Scientist: The target is a serine O-acetyltransferase from Bacillota: MSIFKELLYWKNNSPSKSYLGVLINPNYHSLIVFRFANFLYRHKVLFLPKILWYINRIIFSIDIDYRASIGKNFMIIHGIGIVIGKNVVIGKNCKVYQNCTLGGNGKSKKIDNVKVTMPIIGNNTAIYSNSTIIGPVLIGNNVIIGAATTIVKDIPDNVIVYEKKNIHKVNIHK

The starting nanobody, numbered sequentially, is: QVQLVESGGGLVQAGGSLRLSCAASGSTDADFFIGWYRQAPGKQRELVAAIADDGYTLYADSVKGRFTLSRDNAKNTVYLQMNSLKPEDTAVYYCNVFPRSDYWGQGTQVTVSS

Structure prediction before any mutation:
């Protein structure tokens, strides 16, 4: 079953490189709570998915909507302040760092003739800290979203996206 | 490499039904989100519907309510149930990952007669 493969993936990709290190990791616990809530939701269980979502927010400060679609081998790194909205789609082997927001902006567009309102993120994509992905955007496979980057348009496969923030101006008073 | 094989096409009268199959083999990493596409003669290939391995689905407006995706993860197969078929549904149907890869199979012809 994919649960054991995901644990192995975390072990191999975590600093401790140990199963015990992963099993005591609160970010891993939060992912498991999401996985269970999502499973219950997809099997039409009422109320309990929302309770699990609420628990996730209180215990871990991680707000992953139980109706999000998140592929296997998802990694959460320093997970405090993550927001992943309803119907956000994330492919396999992705990772998300602290203070990232993935959500809608009240707009829609058609991607390949299909109406989309939330971000769709491909496989093997990393989203570094304090990044915001908002609206009906398609982010491809093998993308790196650099820290403190705001995404409001489609991103092709196999790129690194970052924002230039180091502006050097002389501080002259006179 | 994931290989996706389409089957189940054929000739059917308007109002009829067909069920297409997309069987995957090889690595599973590329099969998270599987889409059915179609290409009518002289037209661009377009997405018809897509399904994630957790059951989340997207549909094009032109097929919503008539087409239903389902997925059998044990068989690694995605099914497209097409009901109330119209002549404008005539096309070669392909399955591929979404976001799409550059590799396309042979497709399966669906022909809807009036």
């Amino acid at each position: 079953m994919s649960i054991f493969k995901e644990l192995l993936y975390w072990k191999n990709n975590s600093p401790s490189k140990s199963y015990l290190g992963v099993l005591i990791n609160p970010n891993y616990h939060s992912l498991i709570v999401f996985r269970f809530a999502n499973f219950l939701y997809r099997h039409k269980v009422l109320f309990l998915p929302k309770i699990l979502w609420y628990i996730n927010r209180i215990i871990f400060s991680i707000d992953i909507d139980y109706r999000a679609s998140i592929g296997k081998n998802f990694m959460i790194i320093h997970g405090i302040g993550i927001v992943i909205g309803k119907n956000v789609v994330i492919g396999k082997n992705c990772k998300v760092y602290q203070n990232c927001t993935l959500g809608g902006n009240g707009k829609s567009k058609k991607i390949d003739n299909v109406k989309v309102t939330m971000p769709i993120i491909g496989n093997n994509t990393a989203i570094y800290s304090n990044s915001t992905i908002i609206g009906p955007v398609l982010i491809g496979n093998n993308v790196i979203i650099g820290a403190a980057t705001t995404i409001v348009k489609d991103i092709p496969d196999n790129v690194i996206v970052y924002e230039k923030k180091n502006i050097h101006k002389v501080n002259i008073h006179k | 490499q994931v290989q996706l094989v389409e089957s189940g096409g054929g000739l059917v009268q308007a109002g009829g039904s067909l069920r297409l199959s997309c069987a995957a083999s090889g690595s599973t990493d590329a099969d998270f989100f599987i889409g059915w596409y179609r290409q009518a003669p002289g037209k661009q290939r377009e997405l018809v519907a897509a399904i994630a391995d957790d059951g989340y689905t997207l549909y094009a407006d032109s097929v919503k309510g008539r087409f239903t995706l389902s997925r059998d993860n044990a068989k690694n197969t995605v099914y497209l149930q097409m009901n109330s078929l119209k002549p404008e549904d005539t096309a070669v149907y392909y399955c591929n990952v979404f976001p799409r890869s550059d590799y396309w199979g042979q497709g399966t012809q669906v022909t809807v007669s009036s």

Colleague: All structures and binding effects here are computed predictions, not laboratory measurements.

Scientist: In the first trial, how does A52M+D54T+P99L+R100N compare with the starting design, our reference?

Colleague: Its predicted affinity falls far short, and no reliable pose emerges. The binder's Asp54 and Arg100 form salt bridges with target Arg42 and Asp112, which neutral replacements cannot keep. That may contribute, but no single swap can be blamed.

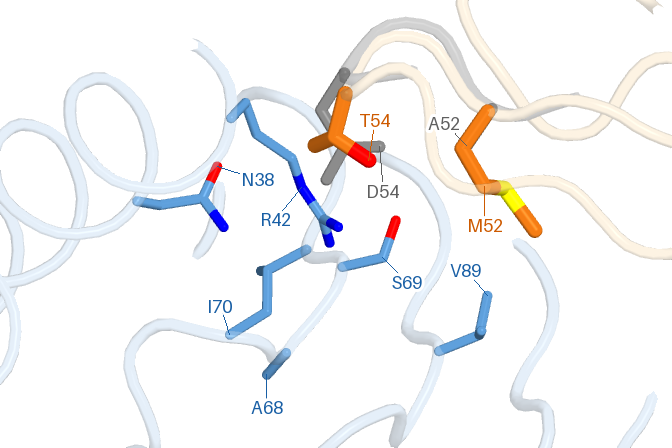
D54T and A52M on the earlier pose near target Arg42 and Ser69, with old side chains gray, new ones orange and target residues blue. Only one of the repeated predictions is pictured each time, with dashes for its possible hydrogen bonds; only those that persist from model to model count as bonds in the text.

Scientist: Does Y56R+F98W strengthen, weaken or preserve binding?

Colleague: Weakens it greatly, by this estimate, leaving the pose uncertain. Binder Tyr56 lies against target Arg42, Ser69, Asn87 and Val89, and Phe98 against target Ile120. Arginine might repel Arg42, or tryptophan might be too bulky.

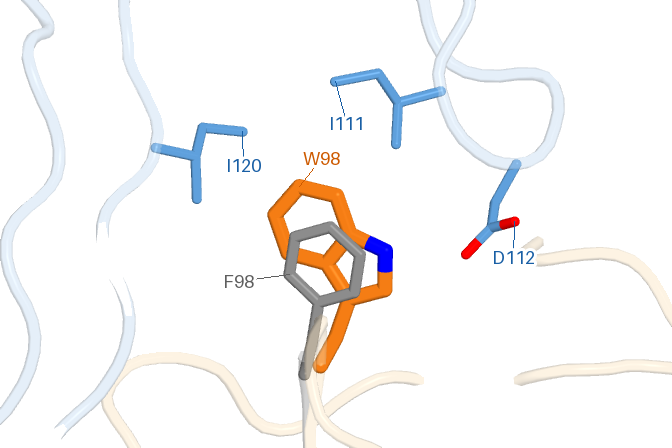
F98W on the earlier pose, with target Ile111, Asp112 and Ile120.

Scientist: Does P99V do anything to binding?

Colleague: Not really, it's predicted to be neutral, so the reference stays. In CDR3, valine keeps proline's contact with target Leu138 but loses Gly122, suggesting that the proline ring is dispensable.

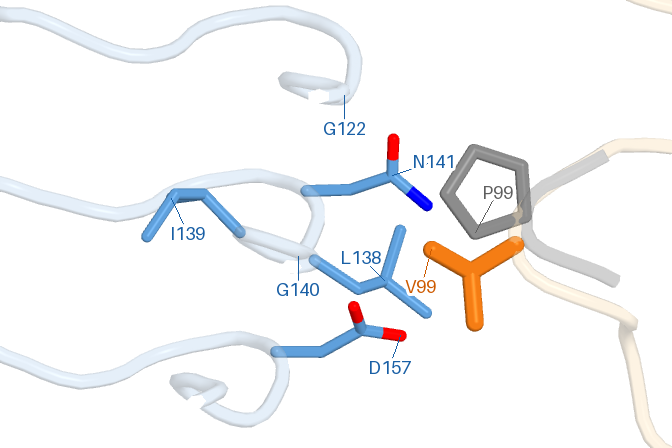
P99V beside target Gly122 and Leu138.

Scientist: What is the impact of D53W?

Colleague: Predicted binding strength increases, making this the reference. In CDR2, Asp53 only grazes target Lys72 and Lys92. Tryptophan rests against target Met1, Ile70 and Gly71 and hydrogen-bonds to the Ile70 backbone, so it plausibly fills unused space. Binder Asp54 also gains a hydrogen bond to target Asn38, although Arg100 loses its bridge to target Asp112.

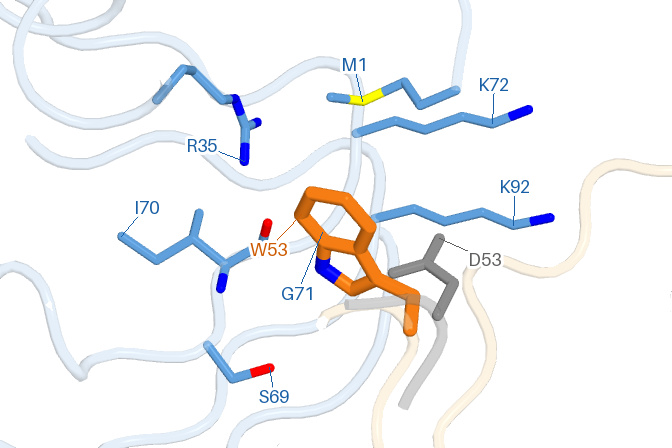
D53W with target Met1, Ile70 and Gly71.

Scientist: Does D29E make it a weaker binder?

Colleague: Not weaker, just about equivalent in the prediction, and it isn't kept. Neither acid makes a lasting target contact from this CDR1 position.

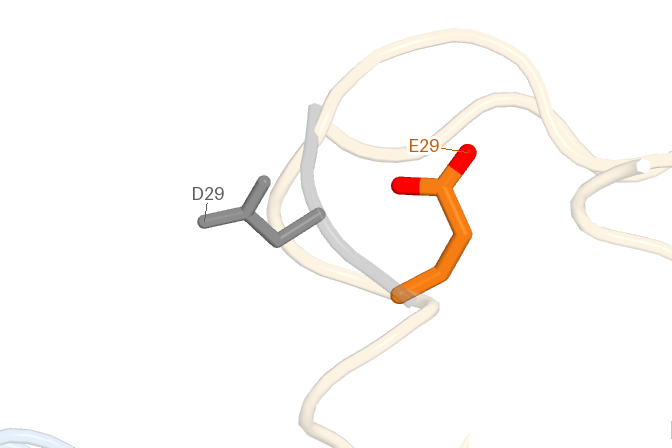
D29E with the old binder laid onto the new pose and no target residue close enough to draw.

Scientist: How does D54E+L58F compare with the reference?

Colleague: It falls far short in predicted affinity, with no dependable pose. Binder Asp54 hydrogen-bonds to target Asn38 and Ser69 while pairing with Arg42, and Leu58 touches target Val114. Both swaps keep the chemistry but add size, so fit may matter at either position.

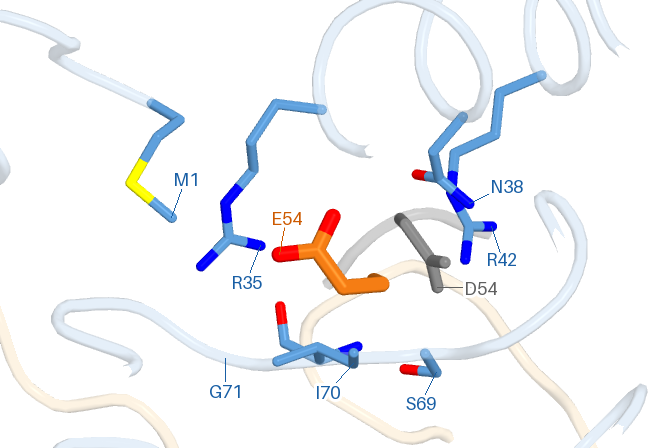
D54E near target Asn38, Arg42 and Ser69.

Scientist: What is your estimate for Y56F+L58G+F98Q+R100L?

Colleague: Much weaker binding is predicted, and the placement is unresolved. The binder gives up Tyr56's hydroxyl, Leu58's side chain against target Val114, Phe98's ring against target Ile111 and Ile120, and Arg100's charge, now paired with target Asp157. Their costs can't be separated.

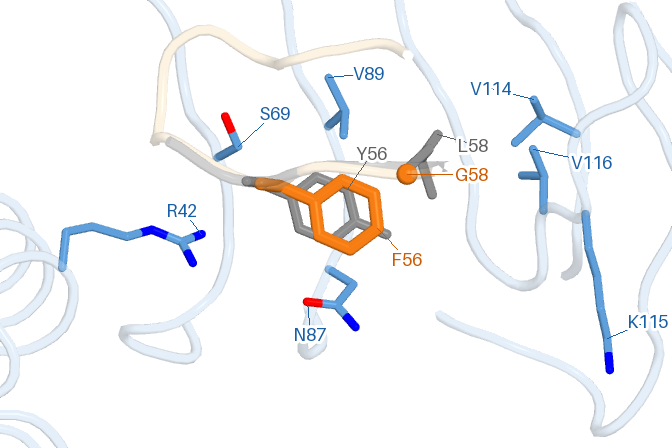
Y56F and L58G on the earlier pose, near target Asn87, Val89 and Val114.

Scientist: Does F98R alone do anything?

Colleague: Yes, it sharply weakens predicted binding. The binder's phenylalanine sits against target Ile111, Asp112 and Ile120, whereas arginine only brushes Ile120 and Leu138. The neighboring binder residues Pro99 and Arg100 lose contacts too. This largely hydrophobic patch probably suits a ring better than a charge.

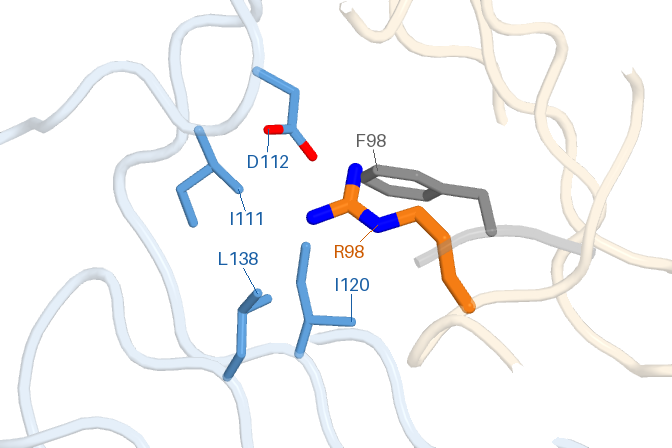
F98R among target Ile111, Asp112, Ile120 and Leu138.

Scientist: What is the impact of D29S+D54P+L58P+Y59W?

Colleague: Computed binding strength drops steeply, and no pose is trustworthy. Binder Asp29 and Tyr59 have little target contact to lose. Proline, however, cannot reproduce Asp54's polar bonds, and two prolines could distort CDR2, though neither explanation is isolated.

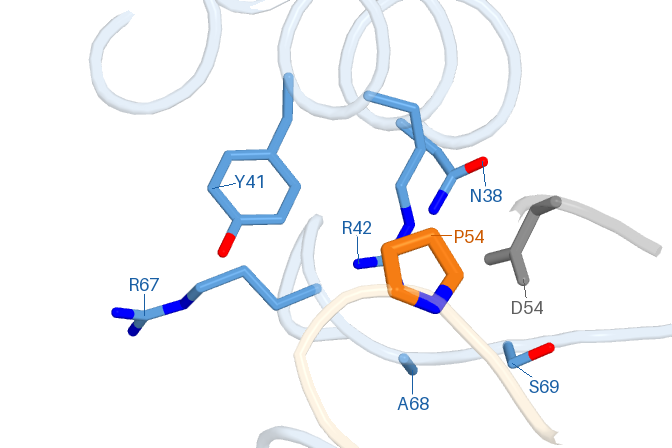
D54P on the earlier pose, near target Asn38, Arg42 and Ser69.

Scientist: Does T28S+P99R weaken the binder?

Colleague: Not weaker; stronger, in fact, by prediction, and it becomes the reference. Binder position 28 has no stable contact before or after. Arg99 keeps proline's contact with target Leu138 but loses Ile120. In the binder's framework, Glu46 gains contact with target Asp112 and Leu47 with Ile111, while Tyr37 loses Asp112. These shifts don't clearly explain the gain.

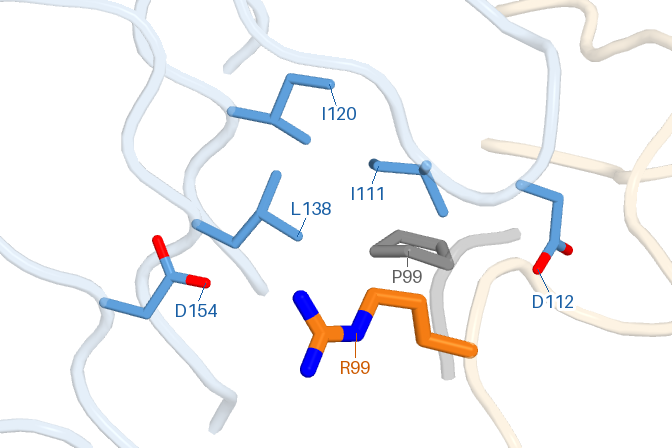
P99R with target Ile120, Leu138 and Asp154.

Scientist: How does D29E+A30I+F33L+W53I compare?

Colleague: It is predicted to outperform the reference and replaces it. Binder Asp29 by now forms a salt bridge with target Lys72, which glutamate preserves. Position 30 makes no lasting contact either way. Leu33 keeps target Ile120 but loses Val89, and Ile53 leans on target Lys72 where tryptophan touched Met1.

Binder Asp31 also gains a bridge to Lys72, and Phe32 reaches target Ile121. Surrounding that lysine with acids and a nonpolar side chain may help, but the credit belongs to the set.

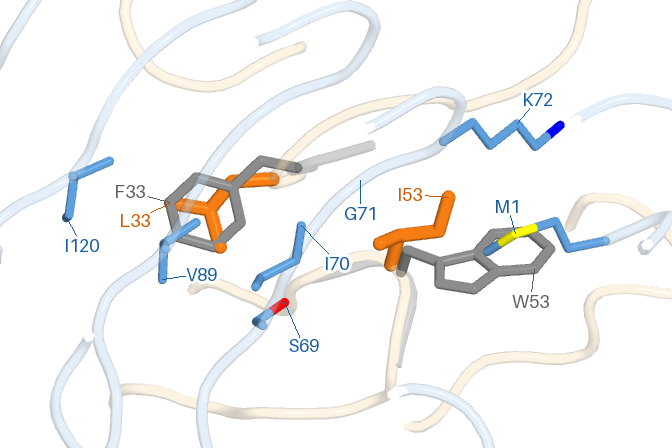
W53I and F33L with target Met1, Lys72, Val89 and Ile120.

Scientist: Does I53L+Y56Q+L58T+Y59W strengthen, weaken or preserve binding?

Colleague: Weakens it severely, by this estimate, with no convincing pose. Binder Leu58 and Tyr59 only skim the target here. Losing Tyr56's ring against target Asn87 and Val89, or reshaping Ile53 beside Lys72, could matter, as could the added tryptophan.

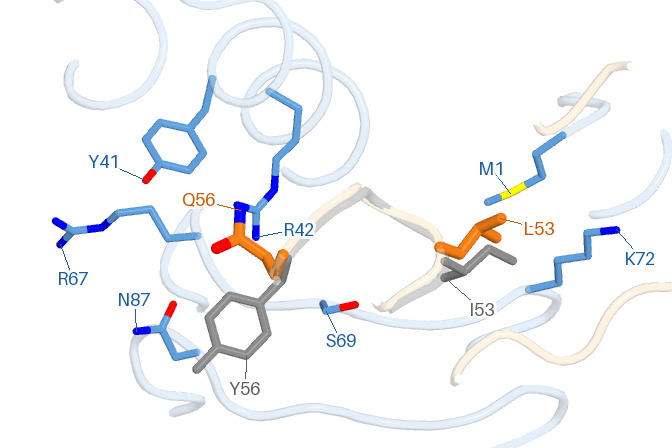
Y56Q and I53L on the earlier pose, near target Lys72 and Asn87.

Scientist: Does D31Y+F32T+L33I+L58W change anything?

Colleague: Yes, predicted binding is far weaker, and the pose is in doubt. Tyrosine cannot keep binder Asp31's bridges to target Lys72 and Lys92. Threonine offers less surface than Phe32 to target Gly91, Ile121 and Gly122. Either loss might contribute, alongside the other swaps.

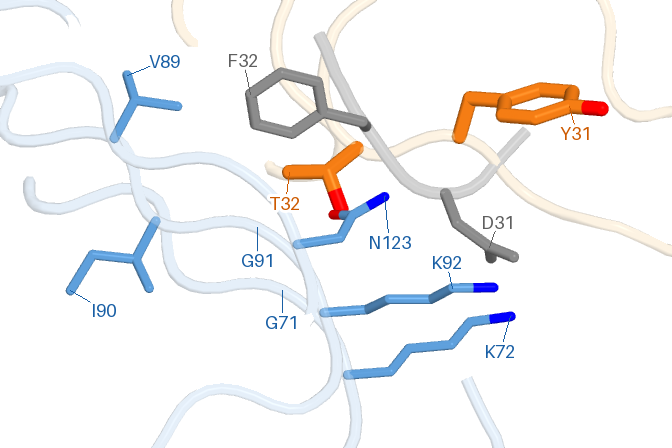
F32T and D31Y on the earlier pose, near target Lys72, Gly91 and Lys92.

Scientist: What is the impact of F98R on the current reference?

Colleague: Predicted binding strength again decreases greatly, this time without a credible pose. Binder Phe98 now contacts target Ile111, Ile120 and Leu138, all hydrophobic, which supports the inference that a charge is poorly suited here.

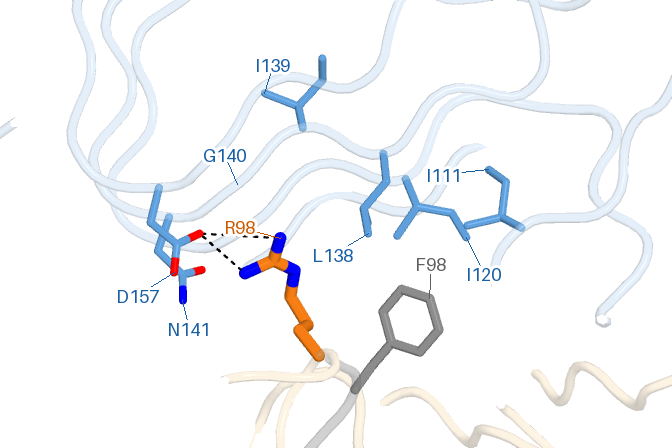
F98R with target Ile111, Ile120 and Leu138.

Scientist: Is F32L+D54A+F98L+R99S a weaker binder?

Colleague: Yes, much weaker in the prediction, with no settled pose. The binder loses two interface rings, Asp54's polar bonds and Arg99's long side chain beside target Leu138. Any of these could be responsible.

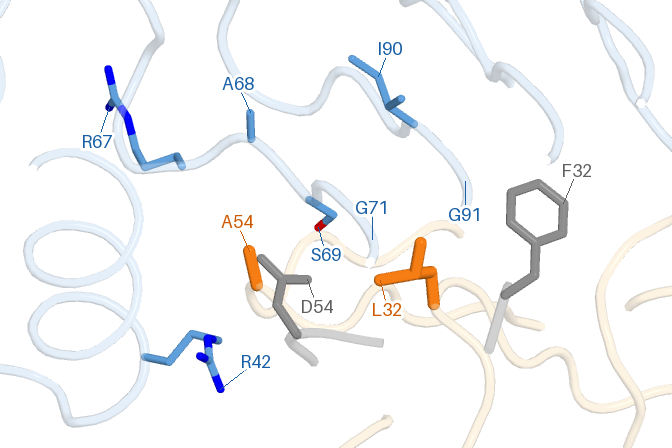
F32L and D54A near target Arg42, Ser69 and Gly91.

Scientist: How does F32L alone compare with the reference?

Colleague: It falls far short in predicted affinity. Phenylalanine covers target Gly91, Ile121 and Gly122, while leucine merely grazes Lys92 and Asn123. Binder Leu33, Leu47 and Ile53 lose contacts as well. Glycines leave the backbone exposed, and a flat ring probably fits that surface better than a branched chain.

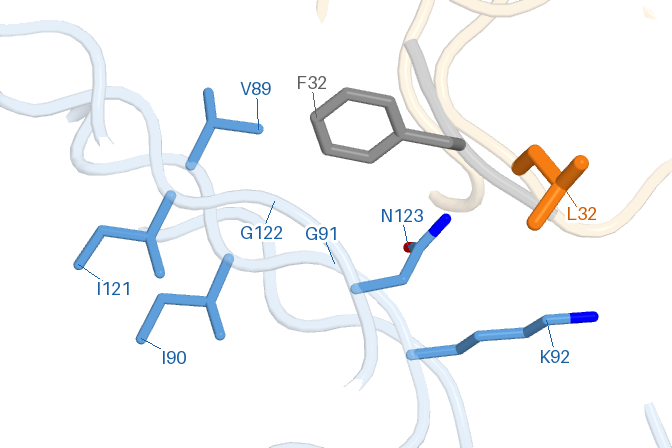
F32L with target Gly91, Lys92, Ile121 and Gly122.

Scientist: Which design is best overall?

Colleague: The one from trial 11, carrying T28S+D29E+A30I+F33L+D53I+P99R. It is predicted to bind far better than the start, with a confidently modelled interface: QVQLVESGGGLVQAGGSLRLSCAASGSSEIDFLIGWYRQAPGKQRELVAAIAIDGYTLYADSVKGRFTLSRDNAKNTVYLQMNSLKPEDTAVYYCNVFRRSDYWGQGTQVTVSS

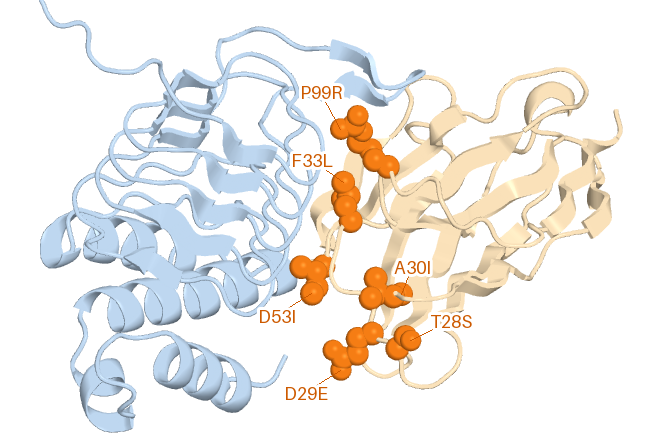
The final complex, with the target pale blue, the binder pale orange and side chains that differ from the start as orange spheres.

Scientist: What does this target want from a binder?

Colleague: The predictions most clearly favor phenylalanine at binder positions 32 and 98, against the target's Gly91/Ile121/Gly122 surface and its Ile111/Ile120/Leu138 patch. They also favor a nonpolar residue over aspartate at 53, while 99 accepts varied side chains.

With less direct evidence, they favor acids at binder 29 and 31 facing target Lys72 and Lys92, Asp54 facing target Asn38, Arg42 and Ser69, and Tyr56 against target Asn87 and Val89. The binder's framework contributes too, with Leu47 against target Ile111 and Val114, and Asp61 paired with target Lys110.

Avoid leucine at 32 and arginine at 98. Be wary of changing 54, 56 or 58, since every such variant has much weaker predicted binding, although none of those swaps is tried alone.